Interviewer: The surface this minibinder covers on Ycf34, from Prochlorococcus, is a stretch of strands bordered by loops and a helix.

The target sequence is MCICINCKWVDRCKTYHDVEKNHKVEHLTSYPDVNAKNPLIHVSLVEEKNGNVSIEWDVRSCSSFYEEIGRWSKIKPGIQVPA

The 81-residue starting binder is SLKHLKGMSYREFARALAEMVQKVAETLDEEAIEEVLEDLEELLEELENDPNADPRMIKVVKEFIEPAKQLREIAKRQKNQ

Predicted complex (target, then binder):
């Protein structure tokens, strides 16, 4: 799970914007303007029920992380947090 | 060269690709990522030209190429900060 969903910068971060593209989810912004420093990226295989394998990657730590628990949900109230 | 991976089962093949991409994701080394991209594109060409190739392997190689390109862009941003 990506730590960025609990980060103050989630709706401005260029790295999270790339994560949204990888996960094929709607972007929180069209114009991210924050460069995350030293994101630690983890690549995972996701096995689907049909036996196919897909890939996802997420951010496991980041020097620019500024904890704001529930930040993503505050921006998108009532919407399930993306995986 | 990743052509030796063709002999693996689909699950072993996907795991080997993920491990390779994860190594360069951890370092964000632009040159290493570029080498991985070249290897993935070469493997894709080999599989697409092989009439006996497992279509699932072709699909998963394509799915790794886009994340590797994203990693390359992230690595470039780290250098330009």
């Amino acid at each position: 799970m990506c730590i960025c969903i609990n980060c103050k910068w989630v709706d401005r971060c260029k790295t999270y914007h790339d994560v949204e593209k990888n996960h094929k989810v709607e972007h929180l912004t069209s114009y991210p303007d924050v460069n995350a420093k030293n994101p630690l990226i983890h690549v995972s295989l996701v096995e689907e029920k049909n036996g196919n394998v897909s890939i996802e990657w997420d951010v496991r730590s980041c020097s620019s992380f500024y904890e704001e628990i529930g930040r993503w949900s505050k921006i998108k109230p009532g919407i399930q947090v993306p995986a | 060269s990743l052509k030796h991976l063709k002999g693996m089962s689909y699950r072993e093949f996907a795991r080997a690709l993920a491990e390779m991409v994860q190594k360069v994701a951890e370092t964000l080394d632009e040159e290493a990522i570029e080498e991985v991209l070249e290897d993935l594109e070469e493997l894709l060409e080999e599989l697409e030209n092989d009439p006996n190739a497992d279509p699932r392997m072709i699909k998963v190689v394509k799915e790794f190429i886009e994340p590797a390109k994203q990693l390359r862009e992230i690595a470039k941003r780290q250098k330009n900060q």

How do they meet?

Designer: Binder helices 2 and 4 lie against the target's hydrophobic I41, L45, V53, I55 and W57, with salt bridges to target D18 and E47. Every structure here, and every gain, loss or lack of change, is computed rather than measured.

Interviewer: What does the binder mutation K69E, in helix 4, do?

Designer: Predicted binding is improved, and this variant becomes the incumbent, on which further mutations are made. Neither side chain touches the target steadily. Binder Q22 gains packing against target V43, but the contacts offer no direct explanation.

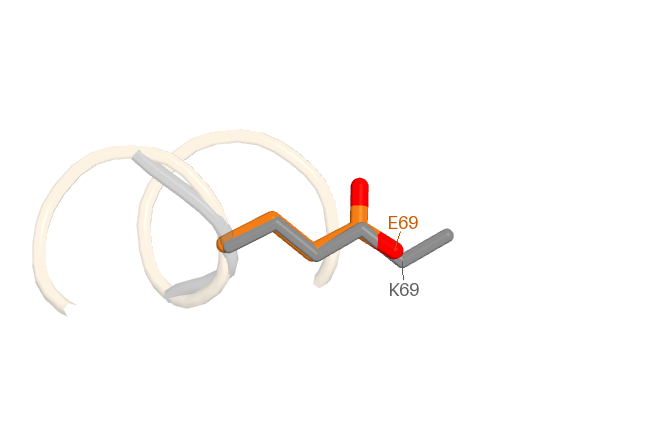
K69E, with no target residue near enough to draw; close-ups show old side chains gray, new ones orange and target residues blue. These views use one predicted model apiece and draw its polar contacts as dashes; the description keeps to bonds found in a majority of the models.

Interviewer: And Q22H in helix 2, with Q70W in helix 4?

Designer: The pair is computed to be unfavorable. Tryptophan packs widely but gives up glutamine's hydrogen bond to target W57, while histidine loses the bonds to the backbone of target I41 and V43. Extra packing may not repay those losses.

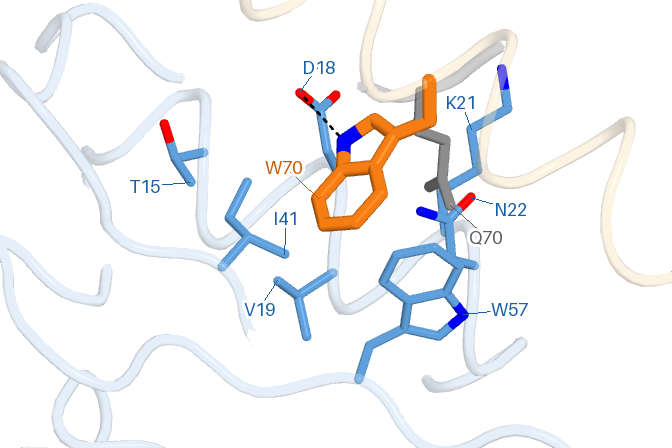
Q70W among target D18, N22, I41 and W57.

Interviewer: What about R11K in helix 2, with Q70M?

Designer: Predicted binding is essentially unchanged, so the incumbent stays. Lysine preserves the salt bridge to target E47. Methionine trades hydrogen bonds for packing against target D18, N22 and W57, perhaps an even exchange.

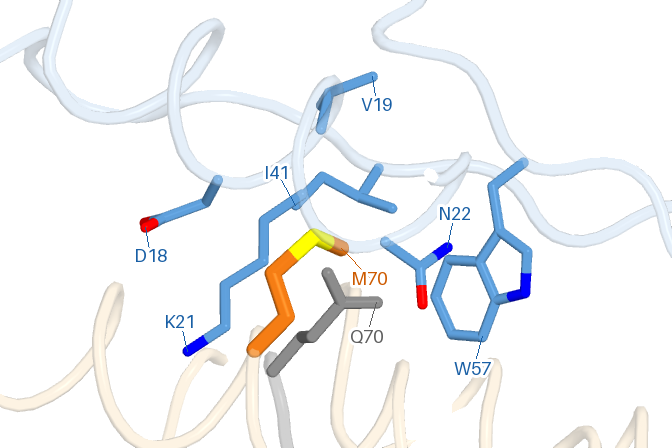
Q70M beside target D18, N22 and W57.

Interviewer: Y10F in helix 2, with Q70I?

Designer: This is computed to be about neutral and is not kept. Phenylalanine still rests on target V53 but lacks the hydroxyl to bond to its backbone. Isoleucine lies against target D18, K21, N22 and W57, possibly offsetting the lost hydrogen bonds.

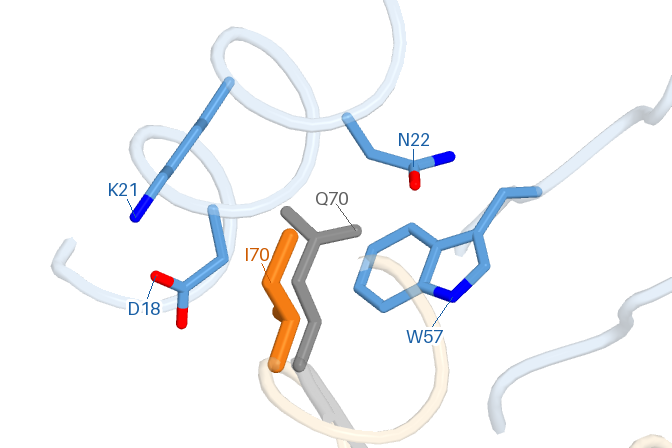
Q70I with target D18, K21, N22 and W57.

Interviewer: How about L28V in a loop, with K59W in helix 4?

Designer: Predicted binding is sharply reduced. In the incumbent, leucine rests on target P39 and lysine only grazes target N52. The variant cannot be placed reliably, so contacts cannot say which mutation is responsible.

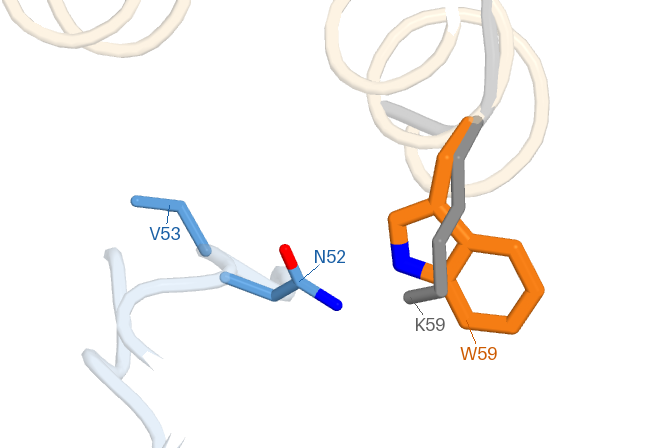
K59W laid onto the earlier pose, near target N52 and V53.

Interviewer: And K59S with F64Y, both in helix 4?

Designer: That is expected to be a much weaker binder. Phenylalanine sits against target L45 and I55, whereas tyrosine meets target V43 in a shifted pose, and binder Y10 loses its hold. A hydroxyl may suit that greasy patch poorly, though serine could contribute.

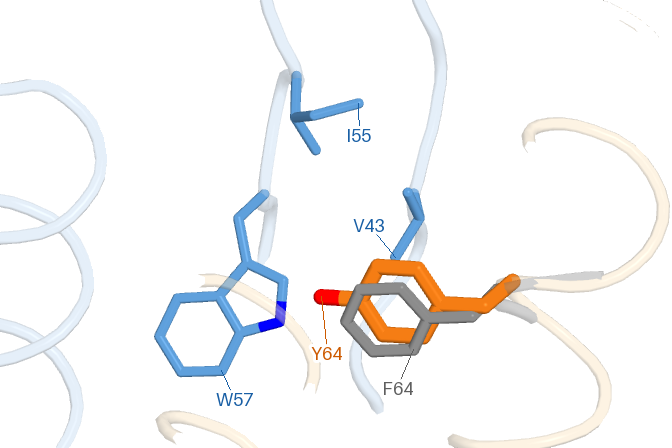
F64Y near target V43, I55 and W57, with the old binder laid onto the new pose.

Interviewer: What does E63F do alone in helix 4?

Designer: It reduces predicted binding. Glutamate only skims the target, while phenylalanine covers target V53, S54 and I55. However, binder Y10 and Q70 lose their hydrogen bonds to the target backbone, which probably outweighs the new packing.

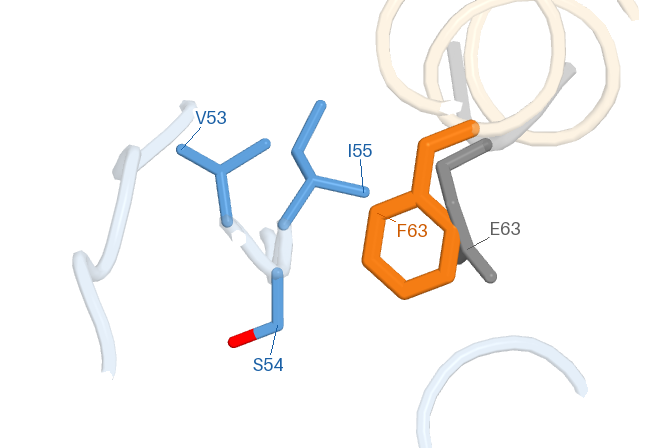
E63F beside target V53, S54 and I55.

Interviewer: Take A25E with E26I, in helix 2.

Designer: They are computed to be strongly unfavorable, and no trustworthy arrangement of the complex emerges. Alanine sits against target I41, which binder E26 hardly reaches. A larger, charged side chain may not fit the alanine's spot, but neither mutation is isolated.

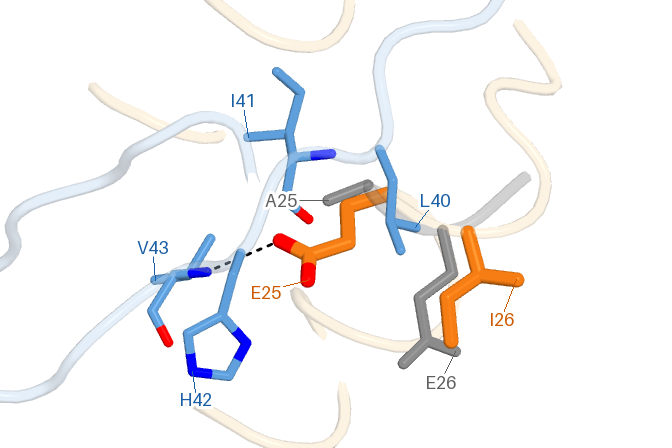
A25E and E26I with target L40, I41, H42 and V43.

Interviewer: R11L and R15H, in the same helix?

Designer: Predicted binding is reduced. The binder sits differently, with leucine on target T15 and histidine on target W57. Binder R15 has little contact in the incumbent, so losing the salt bridge from binder R11 to target E47 is a plausible cause.

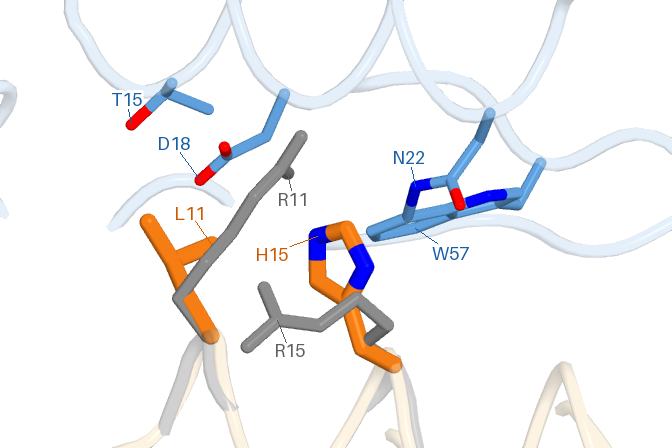
R11L and R15H near target T15 and W57, with the old binder laid onto the new pose.

Interviewer: What about A18K in helix 2, with V60L in helix 4?

Designer: This variant is expected to be a stronger binder and becomes the incumbent. Alanine touches target L45, while lysine spans target V43 too, presumably using the hydrocarbon part of its side chain. Leucine, like valine, just brushes target V53. The credit belongs to the pair.

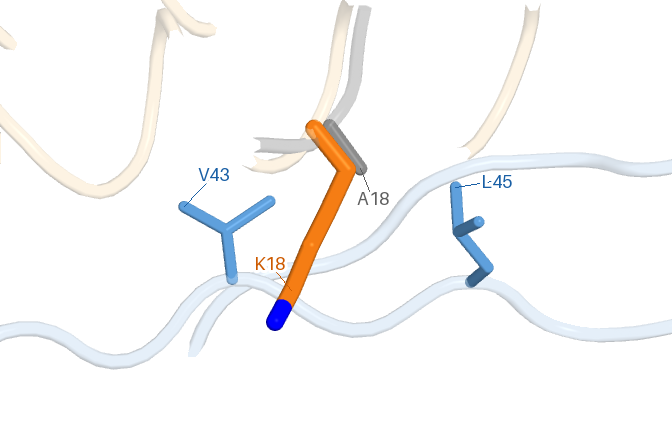
A18K beside target V43 and L45.

Interviewer: And Q78K, near the end of helix 4?

Designer: Predicted binding is greatly reduced. Glutamine hydrogen-bonds to the backbone of target A36 and N38, whereas lysine pairs with target E47 in a different pose. That target loop seems to suit an amide, which can both donate and accept hydrogen bonds.

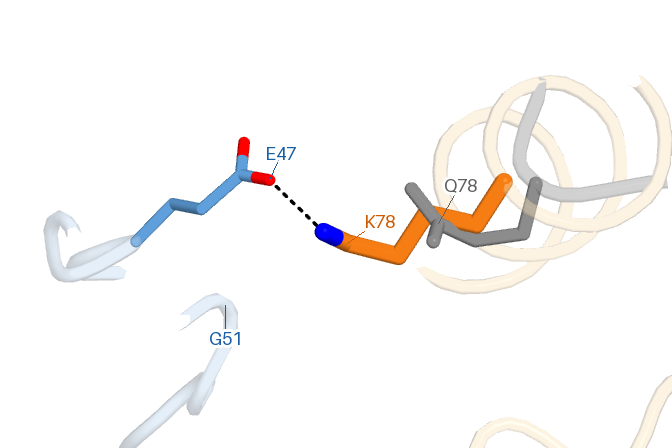
Q78K near target E47 and G51, with the old binder laid onto the new pose.

Interviewer: How does R11G with E63I fare?

Designer: It is expected to be a weaker binder. Glycine gives up the salt bridge to target E47 and a hydrogen bond to the backbone of target G51. Isoleucine adds contact with target I55, but binder Y10 loses its backbone bond, as with E63F. Either mutation could be costly.

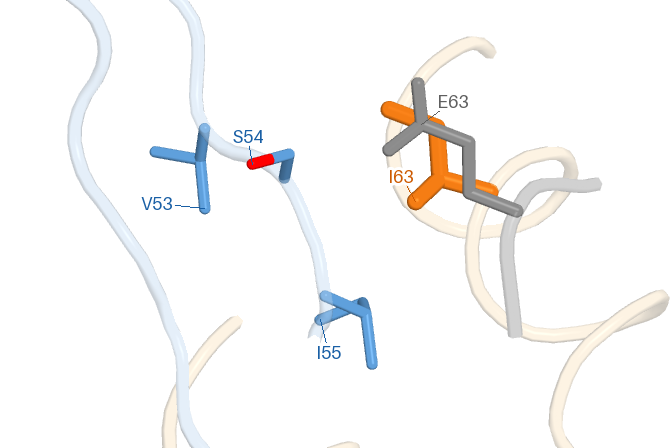
E63I with target V53, S54 and I55.

Interviewer: F64M with R77V, both in helix 4?

Designer: The combination is computed to be favorable and becomes the incumbent. Methionine keeps phenylalanine's contact with target I55. Valine rests on target N35, replacing arginine's packing against target K14 and salt bridge to target D18. That bridge appears dispensable here, though the contacts do not clearly explain the gain.

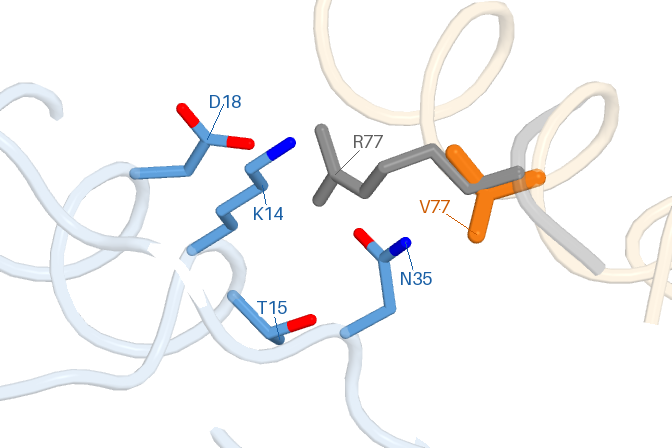
R77V among target K14, T15, D18 and N35.

Interviewer: What of E63D with I74V, along that helix?

Designer: Predicted binding falls steeply. Both side chains shorten: aspartate has no lasting contact, and valine keeps target W57 but no longer reaches target I41. Binder Q70 also loses its bond to the backbone of target D18. A gap in the hydrophobic packing may be part of the cost.

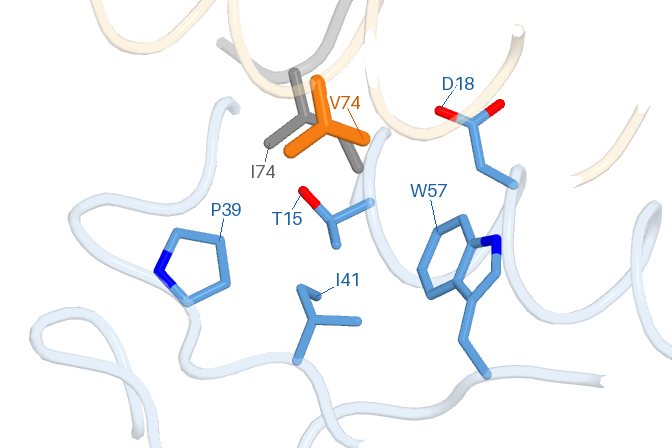
I74V near target D18, P39, I41 and W57.

Interviewer: And A14T in helix 2, with P67Q in helix 4?

Designer: Together they are computed to be highly unfavorable. Unlike proline, glutamine hydrogen-bonds to target N22, W57 and the I55 backbone. Yet binder Q70 loses its hydrogen bonds, binder E66 loses its salt bridge to target K21, and threonine lacks alanine's contact with target L45. The new bonds may compete with existing ones.

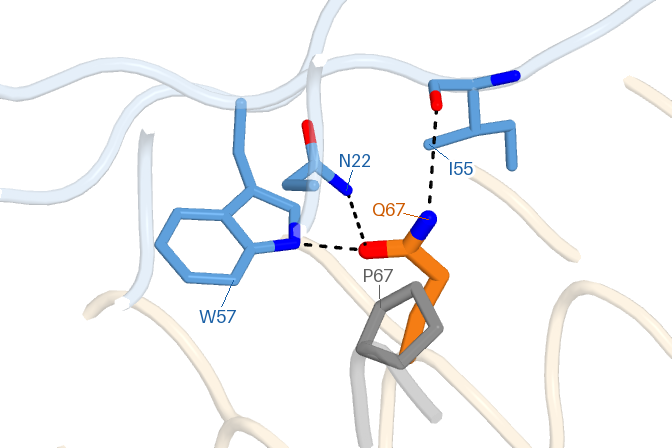
P67Q with target N22, I55 and W57.

Interviewer: What does V21I do in helix 2?

Designer: It leaves predicted binding about the same, and the incumbent stays. Isoleucine settles against target V43, which valine scarcely reaches, but that contact apparently adds little.

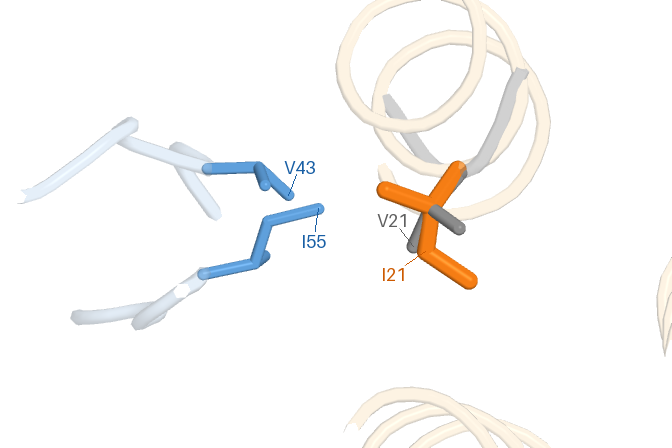
V21I near target V43 and I55.

Interviewer: And Y10L?

Designer: A far weaker binder is expected. Leucine still touches target V53, but loses tyrosine's bond to its backbone and the packing against target N52. Binder I74 also slips off target I41. Since the variant containing Y10F is neutral, the aromatic ring may matter more than the hydroxyl, although Q70I clouds that comparison.

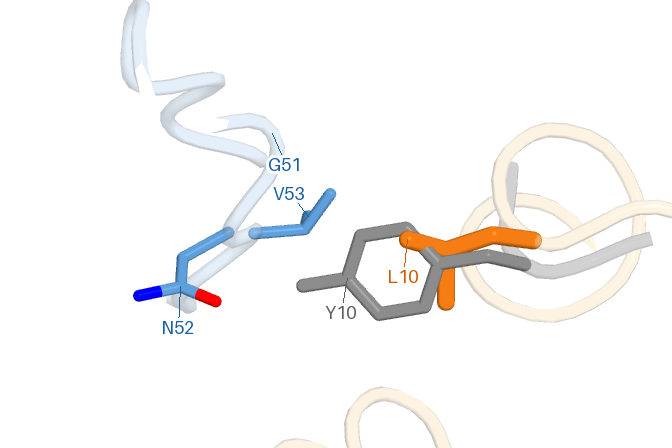
Y10L beside target G51, N52 and V53.

Interviewer: Which design comes out best overall?

Designer: The one carrying A18K, V60L, F64M, K69E and R77V. Its predicted binding is greatly improved over the start, and its interface is modelled with confidence.

Its sequence is SLKHLKGMSYREFARALKEMVQKVAETLDEEAIEEVLEDLEELLEELENDPNADPRMIKLVKEMIEPAEQLREIAKVQKNQ

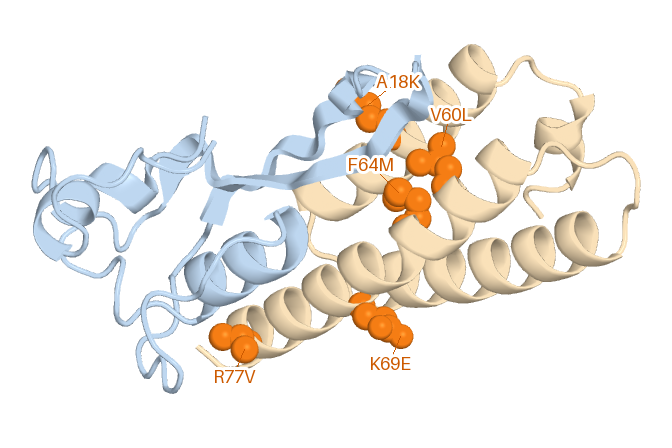
The final complex, target pale blue and binder pale orange, with side chains that differ from the start as orange spheres.

Interviewer: So what does this target want from a binder?

Designer: The predictions favor hydrophobic cover for the target's strands, framed by polar anchors. On binder helix 2, that means an aromatic residue at 10, a positive charge at 11 facing target E47, probably small residues at 14 and 25, and glutamine at 22 for the target backbone. Lysine at 18 is favored together with leucine at 60.

On helix 4, they favor methionine at 64 paired with valine at 77, isoleucine at 74 across target I41 and W57, glutamine at 78, and glutamate at 69, which makes no steady contact. Binder position 70 keeps glutamine, though methionine and isoleucine appear tolerated.

They argue against leucine at 10, lysine at 78 and phenylalanine at 63. Less certainly, because these come in pairs, they disfavor losing the charge at 11, adding polarity at 25 or 64, and shortening 74. Above all, they discourage new contacts that cost the hydrogen bonds already holding the target's backbone.